The starting design was a 63-residue minibinder against an ASCH domain-containing protein from Alphaproteobacteria. Every structure and binding outcome here was computed, and none was measured.

Target sequence: MVAYSFTPRFEVPILEGRKTRTIRAIGRRRHARPGEELQLYVGMQTSACRLLARRSCSSVVPVRLVFGTAGLAELFEVDGAPIAPAAMEAFARADGFEDTGDMARFWFATHAKRGTAVVDFAGLMVSWA

Starting binder: MDIYKIAGKAFARLVEDGHDDFTEDDFDELVYLYKEGEPYEKLSDKLKKFYDVMKKVMKEEGY

Predicted complex (target, then binder):
């Protein structure tokens, strides 16, 4: 089994079934494989961080996210292929965001280098639905 | 000892102290490496900061 921790904002989207995946850096930790149990922890920036749910991993694929100036979603690549611009809003909602603007604000707040106007992230999309 | 509660408290302190560049990945990576027994010297400078606060919280909690 593999654990993934979330900020408190994702508790309700996870429980409602709206959030069905997470996008993570490769890093030095082990990532899940299809069929493996996922332990989803919530409240990671609080004293109340706890196990929220267990899910079964359905897929793990490479992902690239590019957000440009003013937080514009410029490119989402899944498994080496760009998704259609028309599909970007649904992609953001399946990751537990209200829209691509909400997603961009989150990614800039957590992944942008100071003094940059662009986020270009490459990692893994771990899905459970 | 509940490592997720300890790490959560440590992360909250980092945010309160103005460290706004720690991510969900940093949290999970530190918890994973801690459980695997990774030597402190092999942690990145960023994760060393998080680890130092986590050890303080452990000490305060009696561990």
């Amino acid at each position: 089994m593999v654990a993934y921790s979330f900020t408190p904002r994702f508790e309700v989207p996870i429980l409602e079934g709206r959030k069905t995946r997470t996008i993570r850096a490769i890093g030095r930790r082990r990532h899940a494989r299809p069929g493996e149990e996922l332990q989803l922890y919530v409240g990671m920036q609080t004293s109340a961080c706890r196990l929220l749910a267990r899910r079964s991993c359905s897929s793990v694929v490479p992902v690239r996210l590019v957000f440009g100036t003013a937080g514009l979603a410029e490119l989402f690549e899944v498994d080496g292929a760009p998704i259609a611009p028309a599909a970007m809003e649904a992609f953001a909602r399946a990751d537990g965001f209200e829209d691509t603007g909400d997603m961009a604000r989150f990614w800039f707040a957590t992944h942008a280098k100071r003094g940059t106007a662009v986020v270009d992230f490459a990692g893994l999309m771990v899905s459970w639905a | 000892m509940d490592i997720y509660k300890i790490a959560g408290k440590a992360f909250a302190r980092l945010v309160e102290d103005g460290h706004d560049d720690f991510t969900e990945d940093d949290f999970d990576e530190l918890v994973y490496l801690y459980k695997e027994g990774e030597p402190y010297e092999k942690l990145s400078d960023k994760l060393k900061k998080f680890y130092d606060v986590m050890k303080k919280v452990m000490k305060e909690e009696g561990y």

The binder's first helix laid Tyr4 against target Tyr41 and Cys49, and Phe11 against target Met44 and Gln45. On its second helix, Phe27 rested on target Ser5, Met44 and Cys49, while Glu24 and Asp28 formed salt bridges with target Arg24. Binder Glu29, Tyr32, Leu33 and Glu38 gathered around the target loop bearing Arg28, Arg29 and Arg30.

## Step 1: positions 24 and 27

Swapping Glu24→Leu and Phe27→Gln was predicted to be severely damaging, and no reliable pose emerged. Glu24 had paired with target Arg24 and hydrogen-bonded to the backbone of target Thr7. A leucine side chain can do neither, and glutamine lacks the ring that covered target Met44, so either loss could have been responsible.

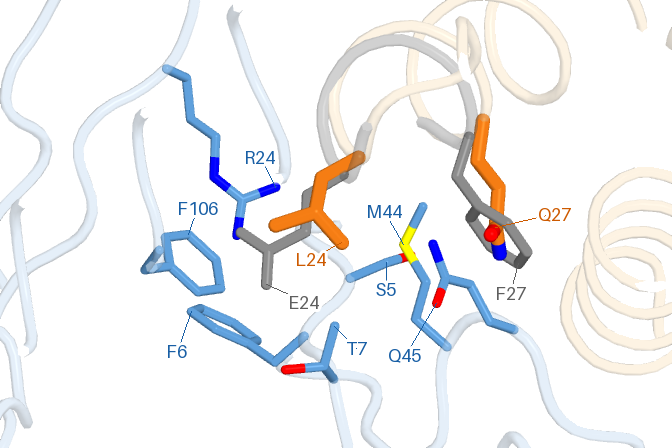
Glu24→Leu and Phe27→Gln near target Thr7, Arg24 and Met44, with old side chains gray, new ones orange and target residues blue. Throughout, dashed lines are the polar contacts of just the one model drawn; some don't hold up in repeat predictions, and the text doesn't count them.

## Step 2: positions 4 and 38

With Tyr4→Arg and Glu38→Leu, the design came out behind the start in the prediction. Arg4 kept contact with target Tyr41 and hydrogen-bonded to target Ser5, but left target Cys49. Leu38 only grazed target Arg28, whose salt bridge passed to binder Glu29. The new polar contacts apparently did not cover the losses.

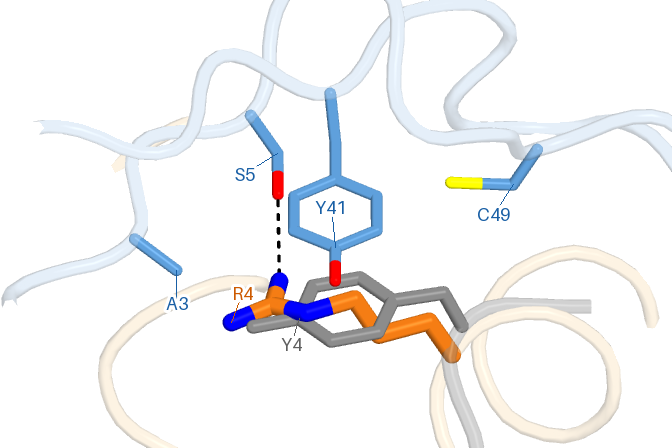
Tyr4→Arg beside target Ser5, Tyr41 and Cys49.

## Step 3: positions 8 and 28

Gly8→Ala with Asp28→Ala was predicted to be strongly deleterious, leaving the binder's placement uncertain. Asp28 had bridged target Arg24 and Arg29 and hydrogen-bonded to both the backbone and side chain of target Ser5. Alanine removed that carboxylate, while the methyl added at position 8 may have crowded the target loop around Met44.

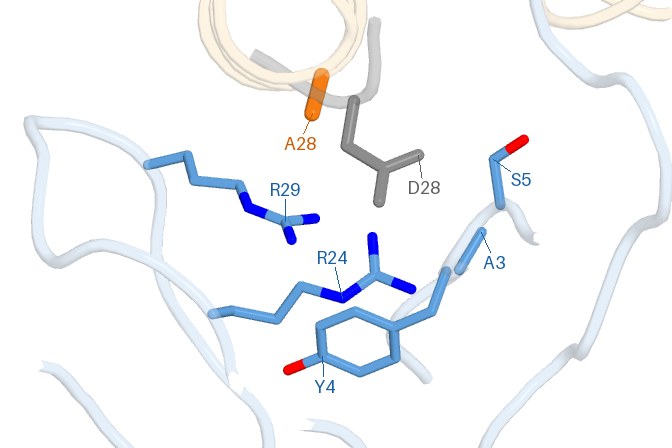
Asp28→Ala among target Ser5, Arg24 and Arg29.

## Step 4: positions 4 and 12

The pair Tyr4→His and Ala12→Lys came out ahead in the prediction and became the current lead. Histidine preserved ring packing against target Tyr41 and Cys49. Lys12 lay along target Gln45 and Thr46, which alanine had scarcely reached. That longer reach plausibly helped, although the swaps were not tested separately.

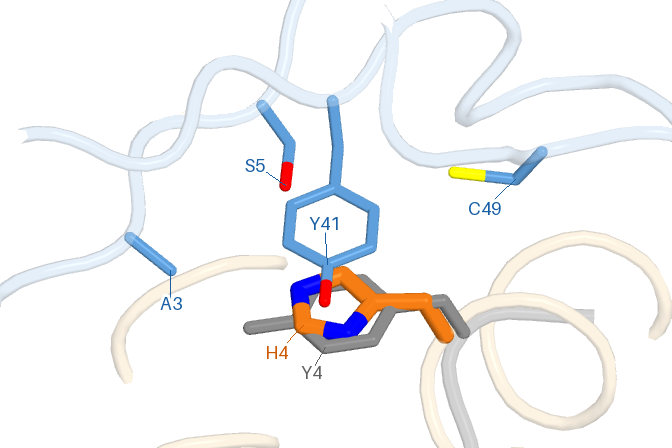
Tyr4→His beside target Tyr41 and Cys49.

## Step 5: positions 8 and 33

Gly8→Leu and Leu33→Asp fell far behind the current lead in the prediction, with no dependable pose. Gly8 had sat close to target Met44, Thr46 and Cys49, where leucine may not have fitted. Aspartate also took away the nonpolar surface that Leu33 had offered target Arg28.

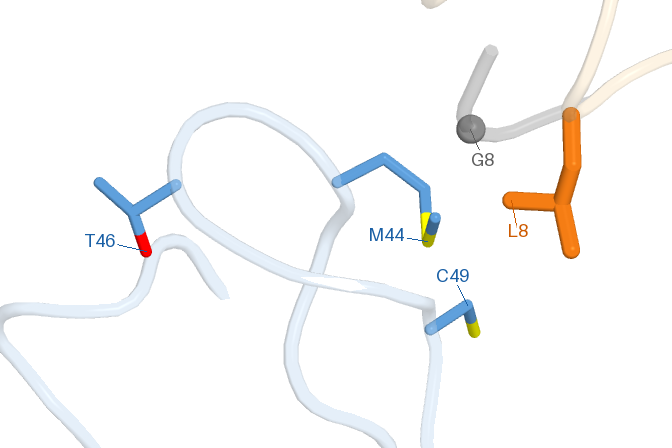
Gly8→Leu facing target Met44, Thr46 and Cys49.

## Step 6: positions 9 and 25

Combining Lys9→Arg with Asp25→Thr was predicted to be highly damaging. Arg9 added a hydrogen bond to the backbone of target Ser47. Thr25 kept the bond to the backbone of target Ala25 but lost touch with target Arg24, and binder Lys12 and Tyr32 each shed some packing. Removing a negative charge beside that arginine may have been costly.

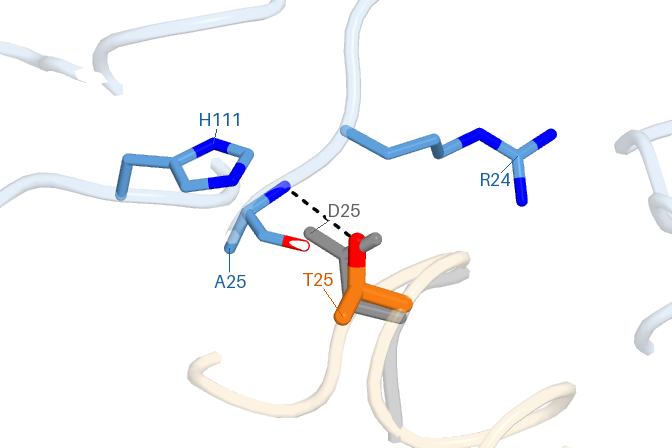
Asp25→Thr near target Arg24, Ala25 and His111.

## Step 7: positions 5 and 33

The variant with Lys5→Gln and Leu33→Ser came out far behind in the prediction. Position 5 only brushed target Ser47 and Cys49, before and after. Ser33 gave up leucine's packing against target Arg28, and binder Tyr32 lost target Arg30. These losses seemed the likelier cause, despite contacts gained elsewhere.

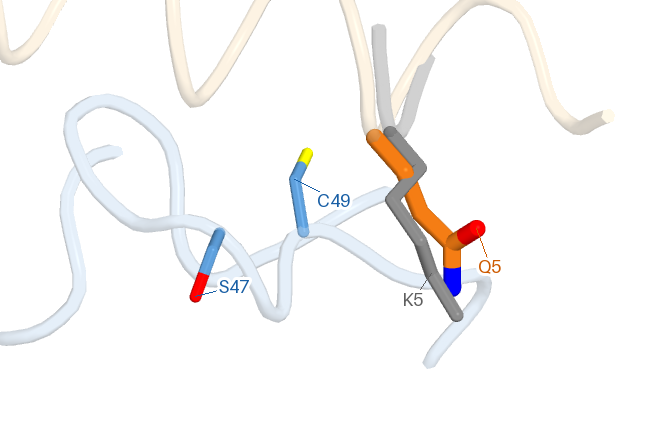
Lys5→Gln near target Ser47 and Cys49.

## Step 8: positions 25 and 28

Asp25→Met plus Asp28→Thr was predicted to be severely deleterious, and the complex could not be modelled with confidence. Both aspartates had contacted target Arg24 and hydrogen-bonded to the target backbone. Neutral replacements probably left this basic patch poorly matched.

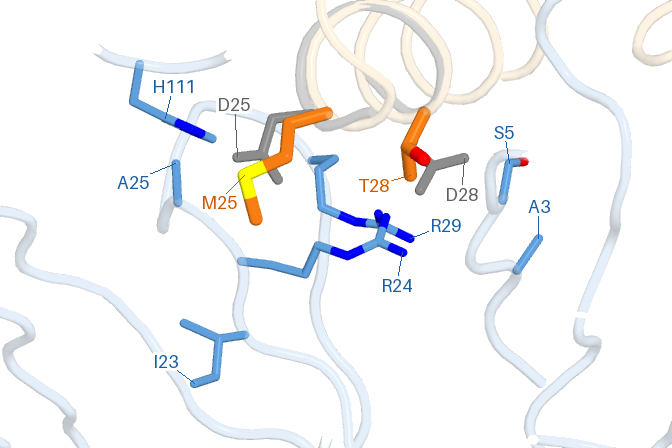
Asp25→Met and Asp28→Thr laid onto the earlier design's pose, near target Ser5, Arg24, Ala25 and Arg29.

## Step 9: positions 25 and 27

The prediction put Asp25→Glu with Phe27→Ser far behind, without a trustworthy pose. Glutamate kept the charge, but its extra length may have spoiled the hydrogen bond to target Ala25. Serine offered little to replace the phenyl ring against target Met44 and Cys49.

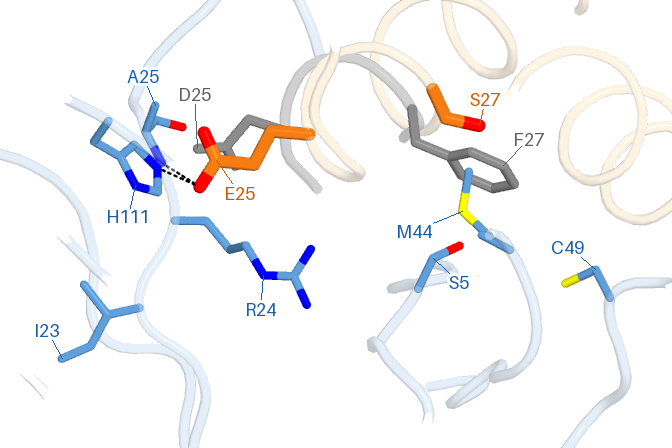
Asp25→Glu and Phe27→Ser with target Arg24, Ala25, Met44 and Cys49.

## Step 10: positions 24 and 28

Glu24→Gln and Asp28→Ser together were predicted to be very damaging, and no convincing pose was found. Both new side chains could still form hydrogen bonds, but neither could form the earlier salt bridges to target Arg24. This suggested that polarity without charge was insufficient here.

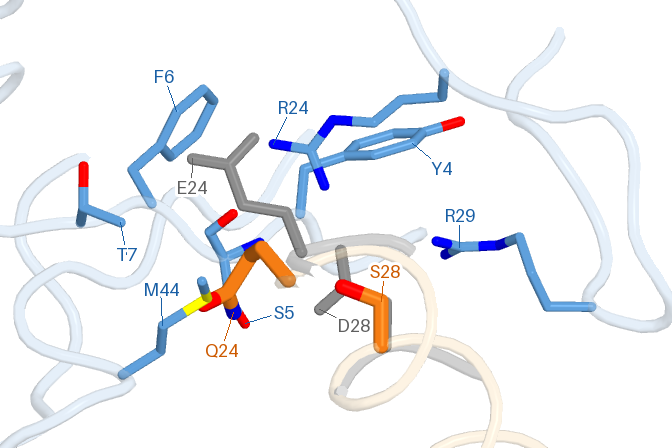
Glu24→Gln and Asp28→Ser overlaid on the earlier design's pose, near target Ser5, Thr7, Arg24 and Arg29.

## Step 11: positions 24 and 38

Introducing Glu24→Thr and Glu38→Trp was predicted to be deleterious. The shorter Thr24 retained target Met44 but no longer reached target Phe6, Thr7 or Arg24. Trp38 leaned on target Arg28 where glutamate had formed a salt bridge. Packing seemed a poor substitute for the lost charge pairs.

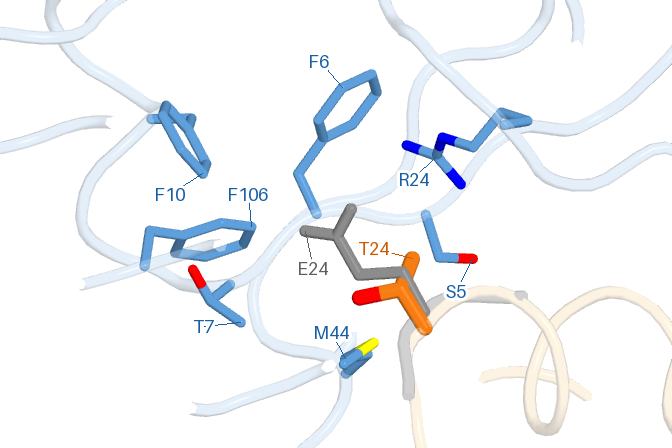
Glu24→Thr among target Phe6, Thr7, Arg24 and Met44.

## Step 12: positions 9 and 38

Lys9→Glu with Glu38→Ala came out behind in the prediction. Glu9 still rested on target Ser47 and made a backbone-to-backbone hydrogen bond with target Thr46. Ala38 had no lasting target contact, so the missing salt bridge to target Arg28 was the more plausible cause.

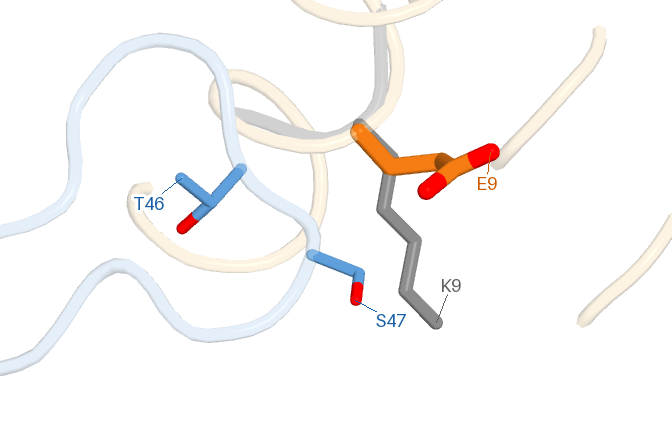
Lys9→Glu beside target Thr46 and Ser47.

## Step 13: positions 29 and 32

The swaps Glu29→Arg and Tyr32→His were predicted to be strongly damaging and gave no reliable placement. Glu29 had hydrogen-bonded to the backbone of target Arg28, and Tyr32 had covered target Arg29 and Arg30. Arginine was probably repelled by this loop, while the smaller histidine offered less packing surface.

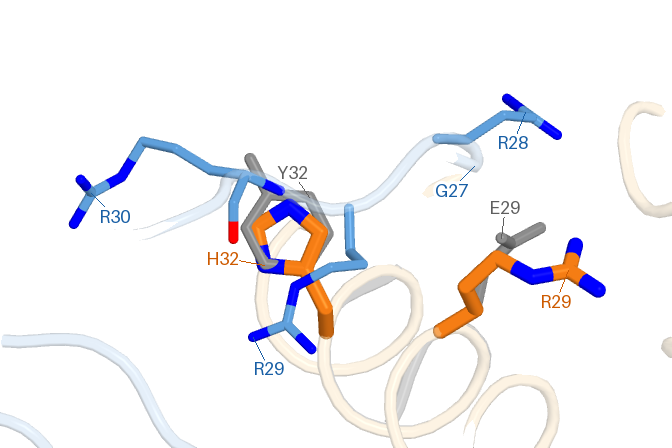
Glu29→Arg and Tyr32→His laid onto the earlier design's pose, beside target Arg28, Arg29 and Arg30.

## Step 14: positions 32 and 42

Tyr32→Trp with Lys42→Glu was predicted to be neutral, so the current lead stood. Tryptophan kept the packing on target Arg29 and Arg30 and extended it to target Arg28, with no clear net gain. Position 42 bonded to target Arg28 through its own backbone, and that bond survived the charge reversal.

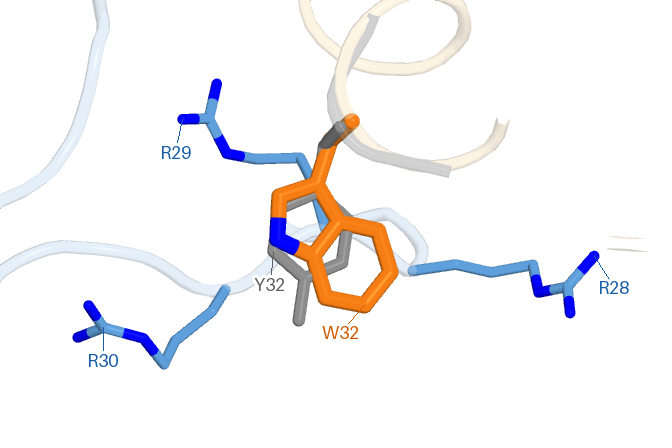
Tyr32→Trp against target Arg28, Arg29 and Arg30.

## Step 15: positions 15 and 42

Val15→Met with Lys42→Glu was predicted to be beneficial, and both swaps joined the current lead. Methionine reached target Gln45, whereas valine had made no persistent contact. Glu42 kept the backbone bond to target Arg28. Comparison with step 14 pointed toward methionine's packing, though Glu42 was never tested alone and its charge may have suited the basic loop.

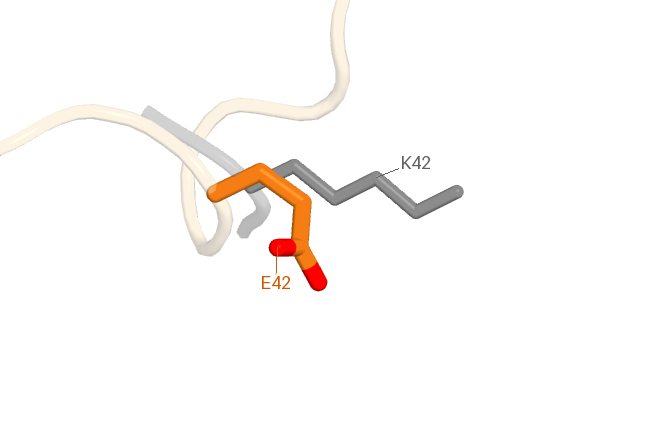
Lys42→Glu, with no target residue near enough to be drawn.

## Step 16: positions 12 and 32

With Lys12→Ala and Tyr32→Lys, the design came out far behind in the prediction and lacked a dependable pose. Alanine removed the long side chain that had lain on target Gln45 and Thr46, and lysine replaced a ring with a positive charge beside target Arg29 and Arg30. Since the starting design had docked with Ala12, Lys32 was the stronger suspect.

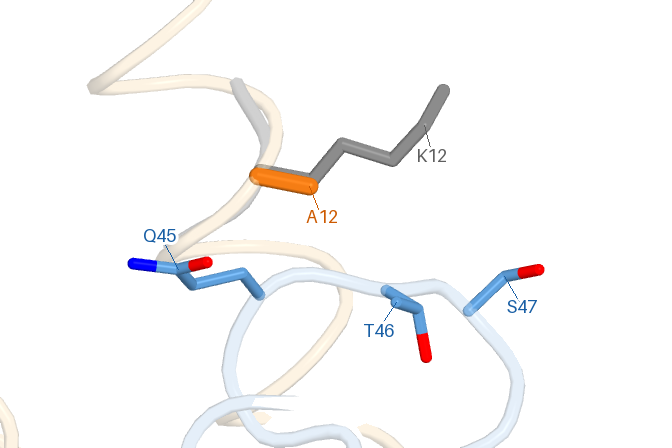
Lys12→Ala overlaid on the earlier design's pose, near target Gln45, Thr46 and Ser47.

## The final design

The best design came from step 15 and carried Tyr4→His, Ala12→Lys, Val15→Met and Lys42→Glu. It came out far ahead of the start in the prediction, with a confidently modelled interface.

Final binder: MDIHKIAGKAFKRLMEDGHDDFTEDDFDELVYLYKEGEPYEELSDKLKKFYDVMKKVMKEEGY

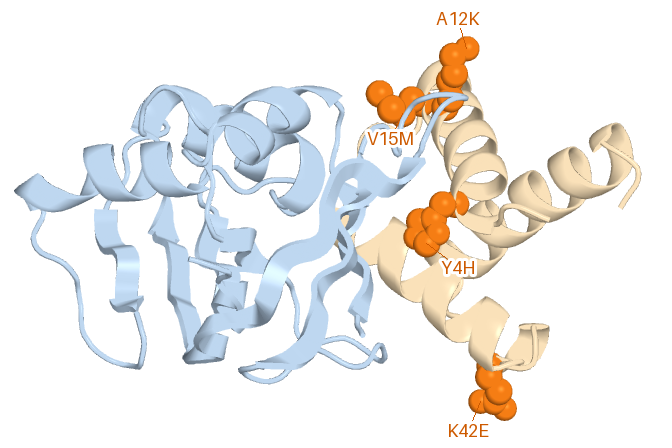
The final complex, with the target pale blue, the binder pale orange and side chains that differ from the start as orange spheres.

## What this target wants

Because swaps came in pairs, single-position preferences remained inferences. The predictions favored an acidic second helix on the binder: Glu24, Asp25 and Asp28 around target Arg24 and the nearby backbone, and Glu29 by target Arg28, supported by the binder's loop residue Glu38. They also favored binder Phe27 against target Met44, with Leu33 and a large aromatic, tyrosine or tryptophan, at position 32 along the target's arginine loop.

On the binder's first helix, the predictions favored a ring at position 4, glycine at 8, and long side chains at 12 and 15 reaching target Gln45. The changes to avoid, by the same predictions, were neutralizing the interface acids, adding positive charge at 29 or 32, crowding position 8, and trading Phe27 or Leu33 for polar residues.